Researcher: Our target offers an exposed tryptophan beside a run of acidic residues. What are we working with?

Modeller: This is the energy transducer TonB from Flavobacterium macrobrachii, possibly one domain of it. TonB proteins pass inner-membrane energy to transporters in the outer membrane. The binder is a minibinder of 85 residues. Nothing here has been checked at the bench: structures and outcomes alike are computed.

Target sequence: MKRFYLLVSLMTLNSFSQVKEKEATIDVDNGNMEKVLLEAVPDWELDDKNKTLFNTHEVDVKPDFPGGMEKFKLYISKKIKIPKEVSANKKKGKVFVQFIIEKDGKLSEIKVLRDFGYGSKEEAERIMKKSPNWLPAEHKGEKVRCRYTIPILIDGTI

Starting binder sequence: MSLAEEFREELLRLIRAVRASGLNTKEAKFVMESLQHFLGLLMEFMADPEDLYPPGSLDAAVKELKEQFEEHEQRFKGFFERLRQ

Backbone model:
Amino acid sequence: MKRFYLLVSLMTLNSFSQVKEKEATIDVDNGNMEKVLLEAVPDWELDDKNKTLFNTHEVDVKPDFPGGMEKFKLYISKKIKIPKEVSANKKKGKVFVQFIIEKDGKLSEIKVLRDFGYGSKEEAERIMKKSPNWLPAEHKGEKVRCRYTIPILIDGTI
Amino acid sequence: MSLAEEFREELLRLIRAVRASGLNTKEAKFVMESLQHFLGLLMEFMADPEDLYPPGSLDAAVKELKEQFEEHEQRFKGFFERLRQ
Repeated sequence: MKRFYLLVSLMTLNSFSQVKEKEATIDVDNGNMEKVLLEAVPDWELDDKNKTLFNTHEVDVKPDFPGGMEKFKLYISKKIKIPKEVSANKKKGKVFVQFIIEKDGKLSEIKVLRDFGYGSKEEAERIMKKSPNWLPAEHKGEKVRCRYTIPILIDGTI
Repeated sequence: MSLAEEFREELLRLIRAVRASGLNTKEAKFVMESLQHFLGLLMEFMADPEDLYPPGSLDAAVKELKEQFEEHEQRFKGFFERLRQ
């Protein structure tokens, strides 16, 4: 009786020590308190549950191009139209494009954060607007909107 | 110091503060990953020679990234307040 009771209390105390913010106490018997965790989440995890837009480091499953980043590189190489001025000036540079991968994998809010001119911004925007759907991010078993930034190399020296 | 260099130093200062704390909590790991995410993007912006880009383009890119960081920072504002105490 008391030995068995002490063992149960130690097990519930171990679970109890994890509770910081929310708990409920259920009396299971005389003098034995077992706390039932309703949902004990740190403040930063609560913010996660209320978020409408995630960064890639915040999600359980990162978004990806269908077939992976090697297929993305192939997509770019096949679809890119190197701007005339990039080729004429033998320029080589990166265009940093940011976008949201929606829950259905469509890209939205495509924004060039940095380009090297010569029409490189417009070409990067064009090619991303024509992108196939990506595989969306997942967090806590649900598809979520995720912000992604990627460099697109445009090489006018080849 | 440029805007990019100022932001880099701020992110590095925060990273060093987390490391110096010795904390291995889930919260500390999340904060570290967040700081490293933004530092990684910033370093990618800074990696190429500036003369490959129009004047002011780095500053514009950094302003956008810093705005995104400030939105994100609200999620662990309390962490750094507790760390300083």

Researcher: How does the starting binder meet that tryptophan, W44?

Modeller: In the model, binder K26, E27 and F30, all on helix 2, lie against target W44, while R75 on helix 3 hydrogen-bonds to its backbone and pairs with target D48 and E58. Further along, binder F45 covers target F96 and L113, E64 forms a salt bridge with target K111, and Y53 and P54 reach target F116.

Researcher: Trial 1 is H37->T/P54->M. H37, on helix 2, sits against target H57; P54, in a loop, sits against target F116. What happens?

Modeller: The pair is predicted to be very harmful, so the running best remains the starting design. The model doesn't settle on a trustworthy pose, so the new contacts can't be read, nor the blame divided.

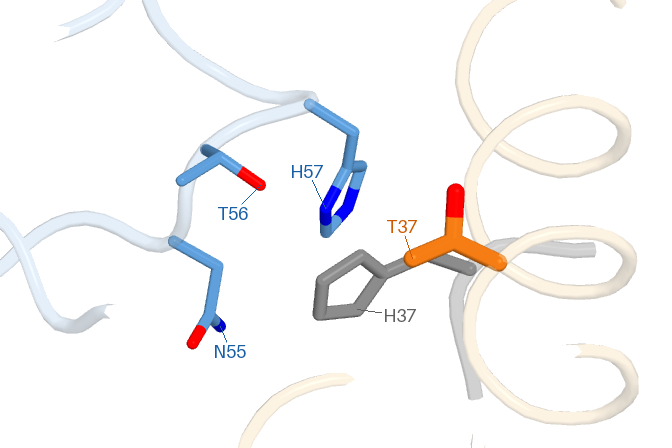
H37->T beside target N55, T56 and H57, with the old side chain gray, the new one orange and the target's residues blue. These views use one predicted model apiece and draw its polar contacts as dashes; only those that persist from model to model count as bonds in the text.

Researcher: Trial 2 is H37->F/H72->L. H37 again starts against target H57. H72, on helix 3, hydrogen-bonds to target H57 and E58.

Modeller: Together they are predicted to impair binding, and the running best is unchanged. F37 still covers target H57, but L72 has no lasting contact with the target. Leucine can't hydrogen-bond through its side chain, which may be part of the cost. Binder F76 gains contact with target W44, evidently without making up the difference.

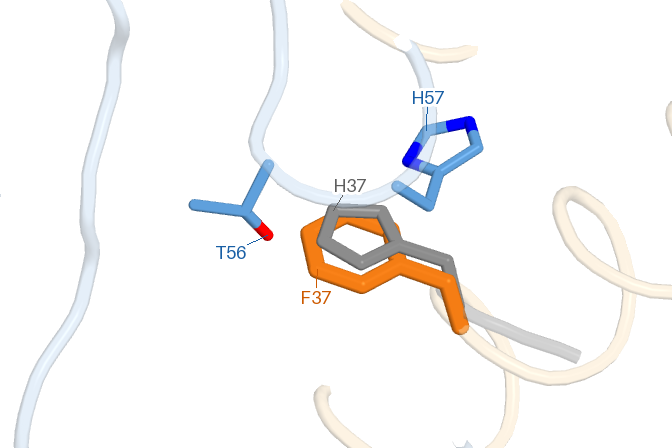
H37->F beside target T56 and H57.

Researcher: Trial 3 is E44->A. E44, on helix 2, lies against target F96. Does trimming it matter?

Modeller: It is predicted to be harmless, with no real change, and isn't carried forward. A44 only grazes target F96, and H72 loses its hydrogen bond to target E58. Binder D48, however, gains a salt bridge with target K94, which might offset those losses.

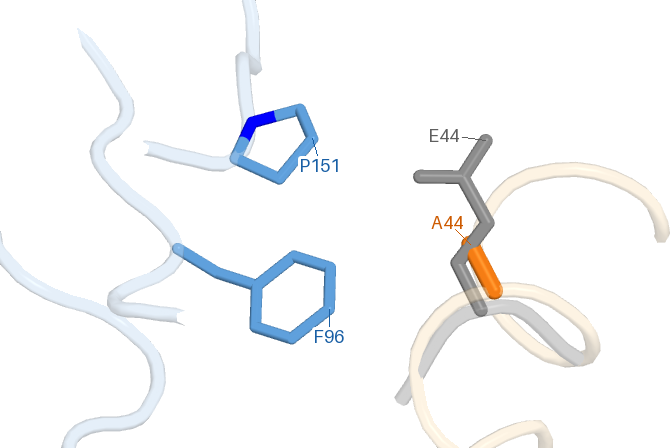
E44->A beside target F96 and P151.

Researcher: Trial 4 is F38->A. F38, on helix 2, has only slight contact with target N55.

Modeller: Binding is predicted to suffer badly, and the mutation is dropped. A38 has no steady contact, the pose moves, and H72 no longer rests against target E58. So small a direct contact doesn't explain so large an effect; perhaps the aromatic bulk matters within the binder itself.

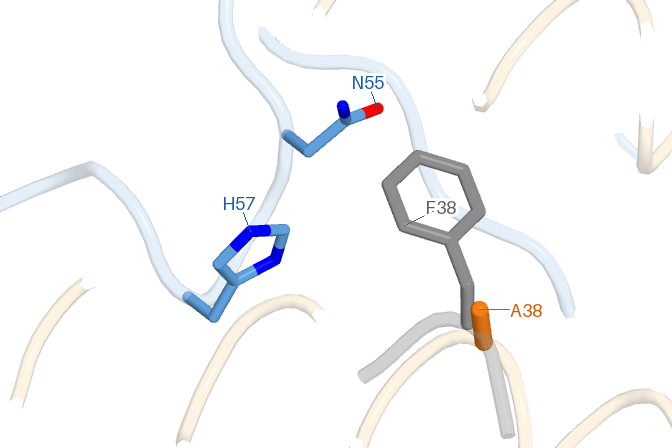
F38->A beside target N55 and H57.

Researcher: Trial 5 is L58->Q. L58, on helix 3, lies against target R114. Would a polar side chain do as well?

Modeller: Not according to the model: the mutation is predicted to impair binding, and the running best stays. Q58 still meets target R114, though the pose shifts. The likely cost is the loss of a greasy side chain, but the contact list alone doesn't show it.

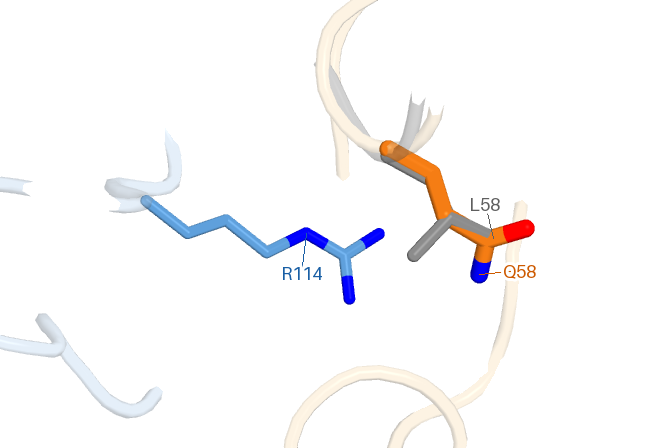
L58->Q beside target R114.

Researcher: Trial 6 is F45->L. F45, on helix 2, covers target F96 and L113, and its backbone hydrogen-bonds to target R114.

Modeller: This mutation is predicted to improve binding, so L45 enters the running best. L45 keeps target F96 and the backbone hydrogen bond, and now also lies against target R114. Binder A61 takes up the contact with target L113, while K26 leaves W44. The smaller side chain may let the helices settle differently, since the pose shifts.

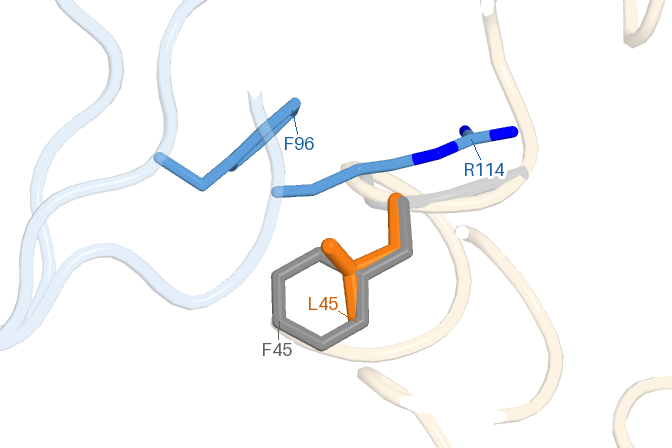
F45->L beside target F96 and R114.

Researcher: With L45 in place, trial 7 repeats E44->A. E44 now has only light contact with target F96 and P151.

Modeller: This time it is predicted to be harmful, and E44 stays. A44 keeps a faint touch on target F96 but loses P151. Binder R75 gains a salt bridge with target D48, yet the prediction still falls. The contacts don't say why the same mutation matters more here.

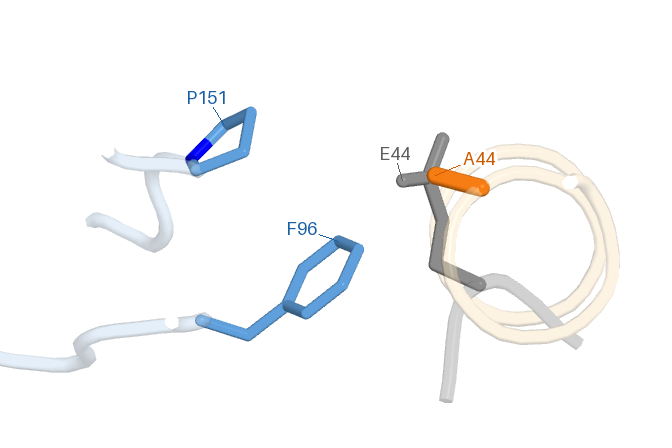
E44->A beside target F96 and P151, in the design carrying L45.

Researcher: Trial 8 is L12->F/Q68->A. L12, on helix 1, has no steady target contact. Q68, on helix 3, hydrogen-bonds to target Q98 and lies against target R147.

Modeller: The pair is predicted to impair binding severely, and neither mutation is kept. No reliable pose emerges, so the new contacts are unknown. Alanine can't replace the glutamine's side-chain hydrogen bond, but L12->F may share the blame.

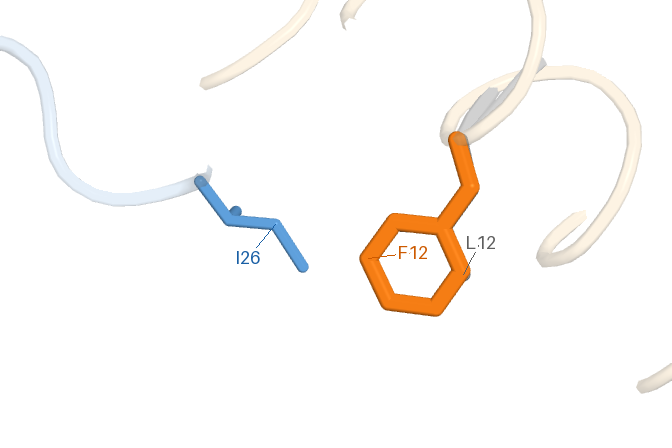
L12->F beside target I26.

Researcher: Trial 9 is E27->R. E27, on helix 2, lies against target W44, close to the acidic D43.

Modeller: It is predicted to be helpful, and R27 joins the running best. R27 leaves W44 and makes only light contact with target D43 and L46, while H37 gains target N55. Reversing the charge probably suits this acidic patch, even without a formal salt bridge in the model.

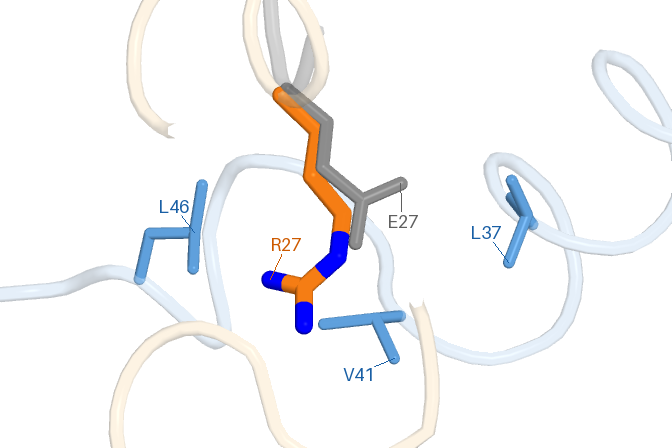
E27->R beside target L37, V41 and L46.

Researcher: Trial 10 is F30->Y/D48->E. In the running best, F30 on helix 2 only brushes target H57 and E58, and D48, in a binder loop, only brushes target K94.

Modeller: Together they are predicted to improve binding, and both are carried forward. Y30 lies against target W44 and E58 and hydrogen-bonds to E58. E48 forms a salt bridge with target K94 and also reaches F96. The added hydroxyl and the longer acid plausibly help, but this trial can't apportion the gain.

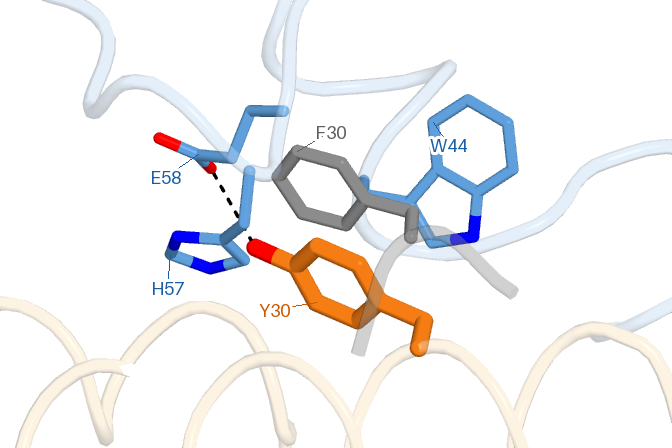
F30->Y beside target W44, H57 and E58.

Researcher: Trial 11 is R82->A. R82, on helix 4, makes slight contact with target L37.

Modeller: The mutation is predicted to be harmful, so R82 remains. A82 has no steady contact, the pose shifts, and H72 loses a hydrogen bond to target N55. Losing a long side chain may matter, though the original contact was slim.

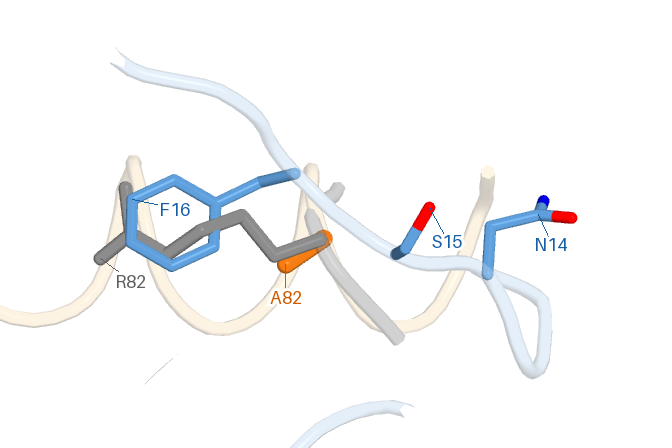
R82->A beside target N14, S15 and F16.

Researcher: Trial 12 tries the same position with R82->Y, again starting from that slight contact with L37.

Modeller: This one is predicted to be harmless: binding is about the same, and the running best keeps R82. Y82 has no steady target contact either, so contact alone can't separate it from alanine. Side-chain size might.

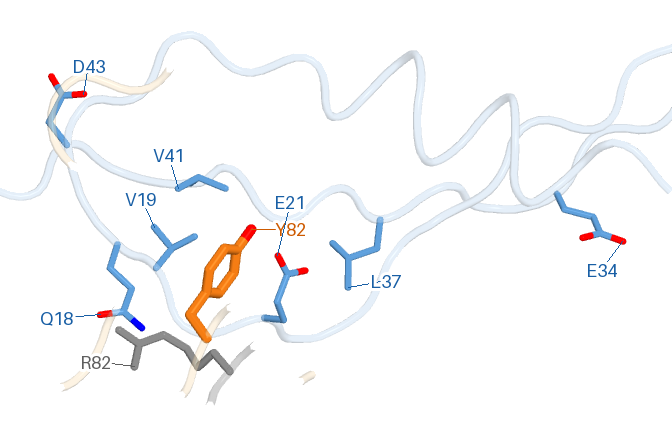
R82->Y beside target Q18, V19, E21, E34, L37, V41 and D43.

Researcher: Trial 13 is K29->R/H72->F. K29, on helix 2, has no steady target contact. H72 hydrogen-bonds to target N55 and H57 and lies against E58.

Modeller: The pair is predicted to impair binding and isn't kept. R29 still makes no steady contact, and F72 loses all of the histidine's. Phenylalanine can't supply those hydrogen bonds, which makes position 72 the likelier culprit, though not a proven one.

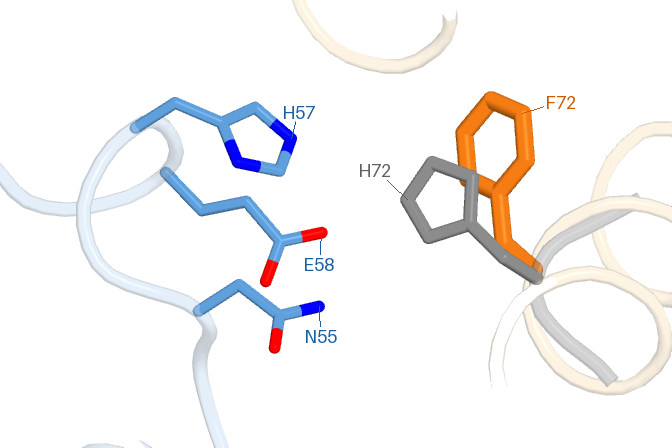
H72->F beside target N55, H57 and E58.

Researcher: Trial 14 is S34->T/Q68->S. S34, on helix 2, hydrogen-bonds to target H57. Q68 hydrogen-bonds to target Q98 and lies against R147.

Modeller: A large loss is predicted, and the running best stands. T34 keeps the serine's contacts with target H57. S68 hydrogen-bonds to target R147 but loses Q98, perhaps because its side chain is shorter. R75 also loses its contact with target K51, though it gains a salt bridge with D48. The two mutations remain unseparated.

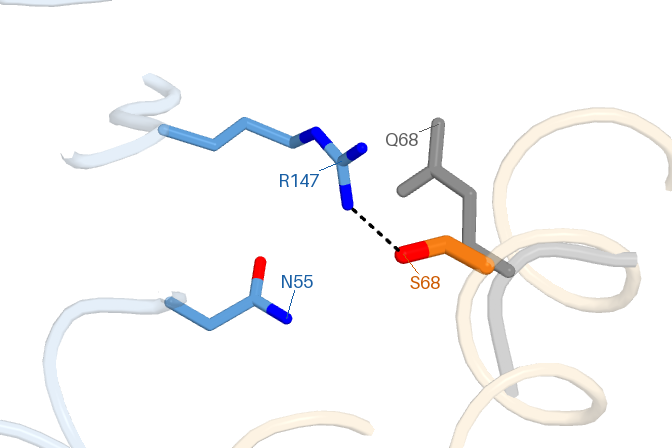
Q68->S beside target N55 and R147.

Researcher: Trial 15 is R27->Y/A28->E, both on helix 2. R27 lightly touches target D43, and A28 has no steady target contact.

Modeller: Together they are predicted to be harmful, so R27 and A28 stay. Y27 gains broad contact with target V41, P42 and W44, while E28 touches nothing steadily. H72 loses its hydrogen bond to target N55. The pair removes a positive charge and adds a negative one near acidic residues, which may outweigh the extra contact.

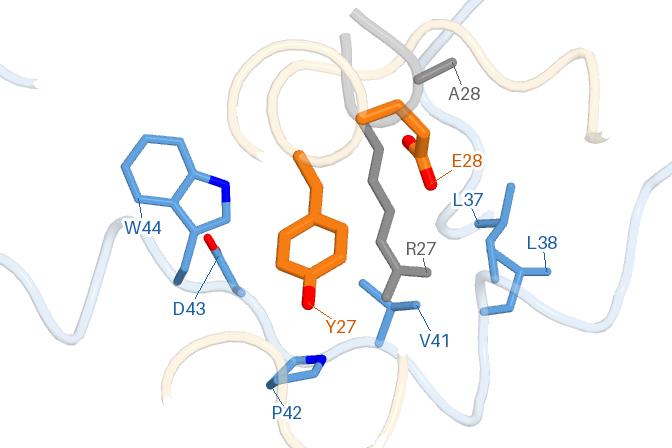
R27->Y/A28->E beside target L37, L38, V41, P42, D43 and W44.

Researcher: Trial 16 is Q36->G. Q36, on helix 2, has no steady target contact.

Modeller: It is predicted to be harmless, neither gaining nor losing, and isn't adopted. G36 also makes no steady contact. The pose shifts, Y30 reaches target L46, and R75 pairs with target D48. Q36's lack of contact fits the small effect.

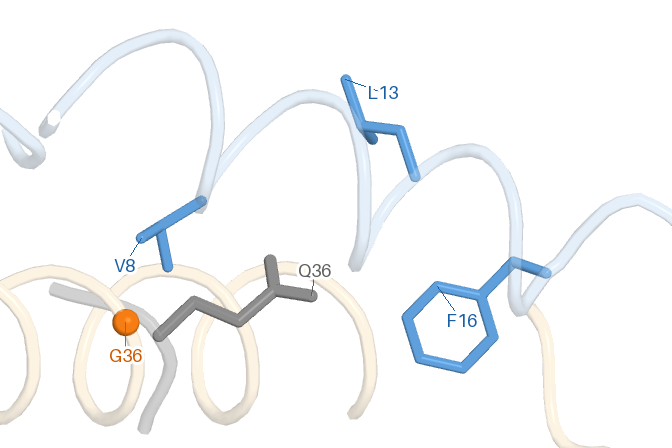
Q36->G beside target V8, L13 and F16.

Researcher: Trial 17 is L58->M, at the leucine that lies against target R114.

Modeller: It too is predicted to be harmless, with binding essentially level, and L58 is retained. M58 keeps the contact with target R114 despite a shift in pose. Methionine is also nonpolar and similar in size, a plausible reason it is tolerated where glutamine isn't.

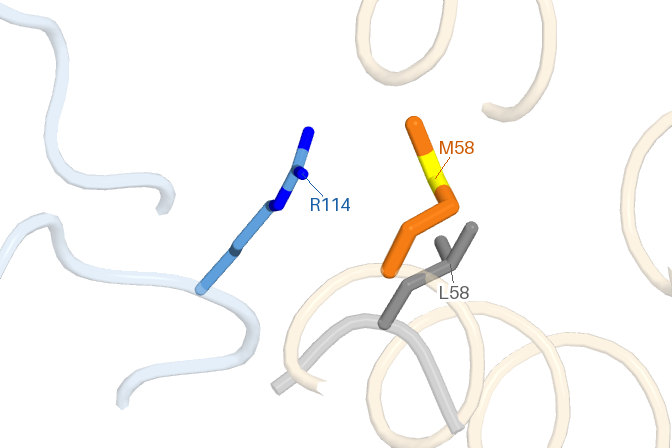
L58->M beside target R114.

Researcher: Which design comes out on top?

Modeller: The one from trial 10, carrying F45->L, E27->R and F30->Y/D48->E. Its binding is predicted to be far better than the starting design's, and its modelled interface is confident.

Final binder sequence: MSLAEEFREELLRLIRAVRASGLNTKRAKYVMESLQHFLGLLMELMAEPEDLYPPGSLDAAVKELKEQFEEHEQRFKGFFERLRQ

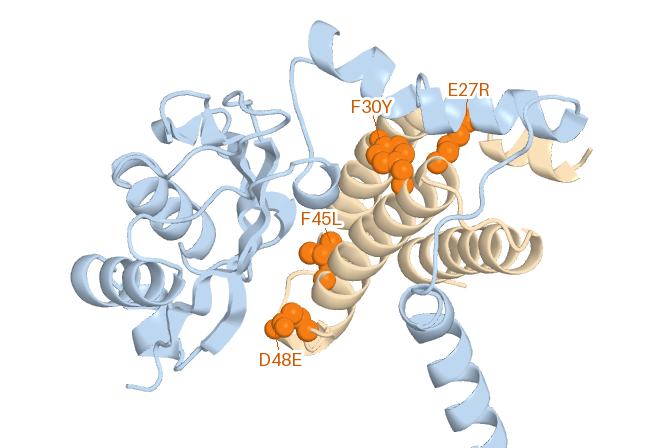
The whole final complex, with the target pale blue, the binder pale orange, and the side chains that differ from the start shown as orange spheres.

Researcher: So what does this target want from a binder?

Modeller: Around target W44 and E58, the predictions favor an aromatic side chain with a hydroxyl at binder position 30, with R75 pairing with E58. Near target D43, they favor a positive charge at position 27; tyrosine there, tried alongside a new acid at 28, fares worse despite touching more.

Researcher: And around the histidine and the strands?

Modeller: For target N55 and H57, the predictions favor hydrogen-bonding side chains: S34 and H72 serve in the final model. Greasy replacements at 72 lose out both times, though always with a partner mutation. On the strands, an acid suits target K94 from position 48, and E64 does the same for K111. Q68 bridges target Q98 and R147; both shortened versions do badly, again in pairs. Leucine suits position 45 against target F96 and R114, and position 58 favors a nonpolar side chain over a polar one.

Researcher: What should we avoid?

Modeller: The predictions disfavor acids facing target D43, and cutting F38 to alanine even though it hardly meets the target. They also warn against judging a mutation by contact alone, or assuming its effect stays fixed: E44->A goes from harmless to harmful once the running best changes.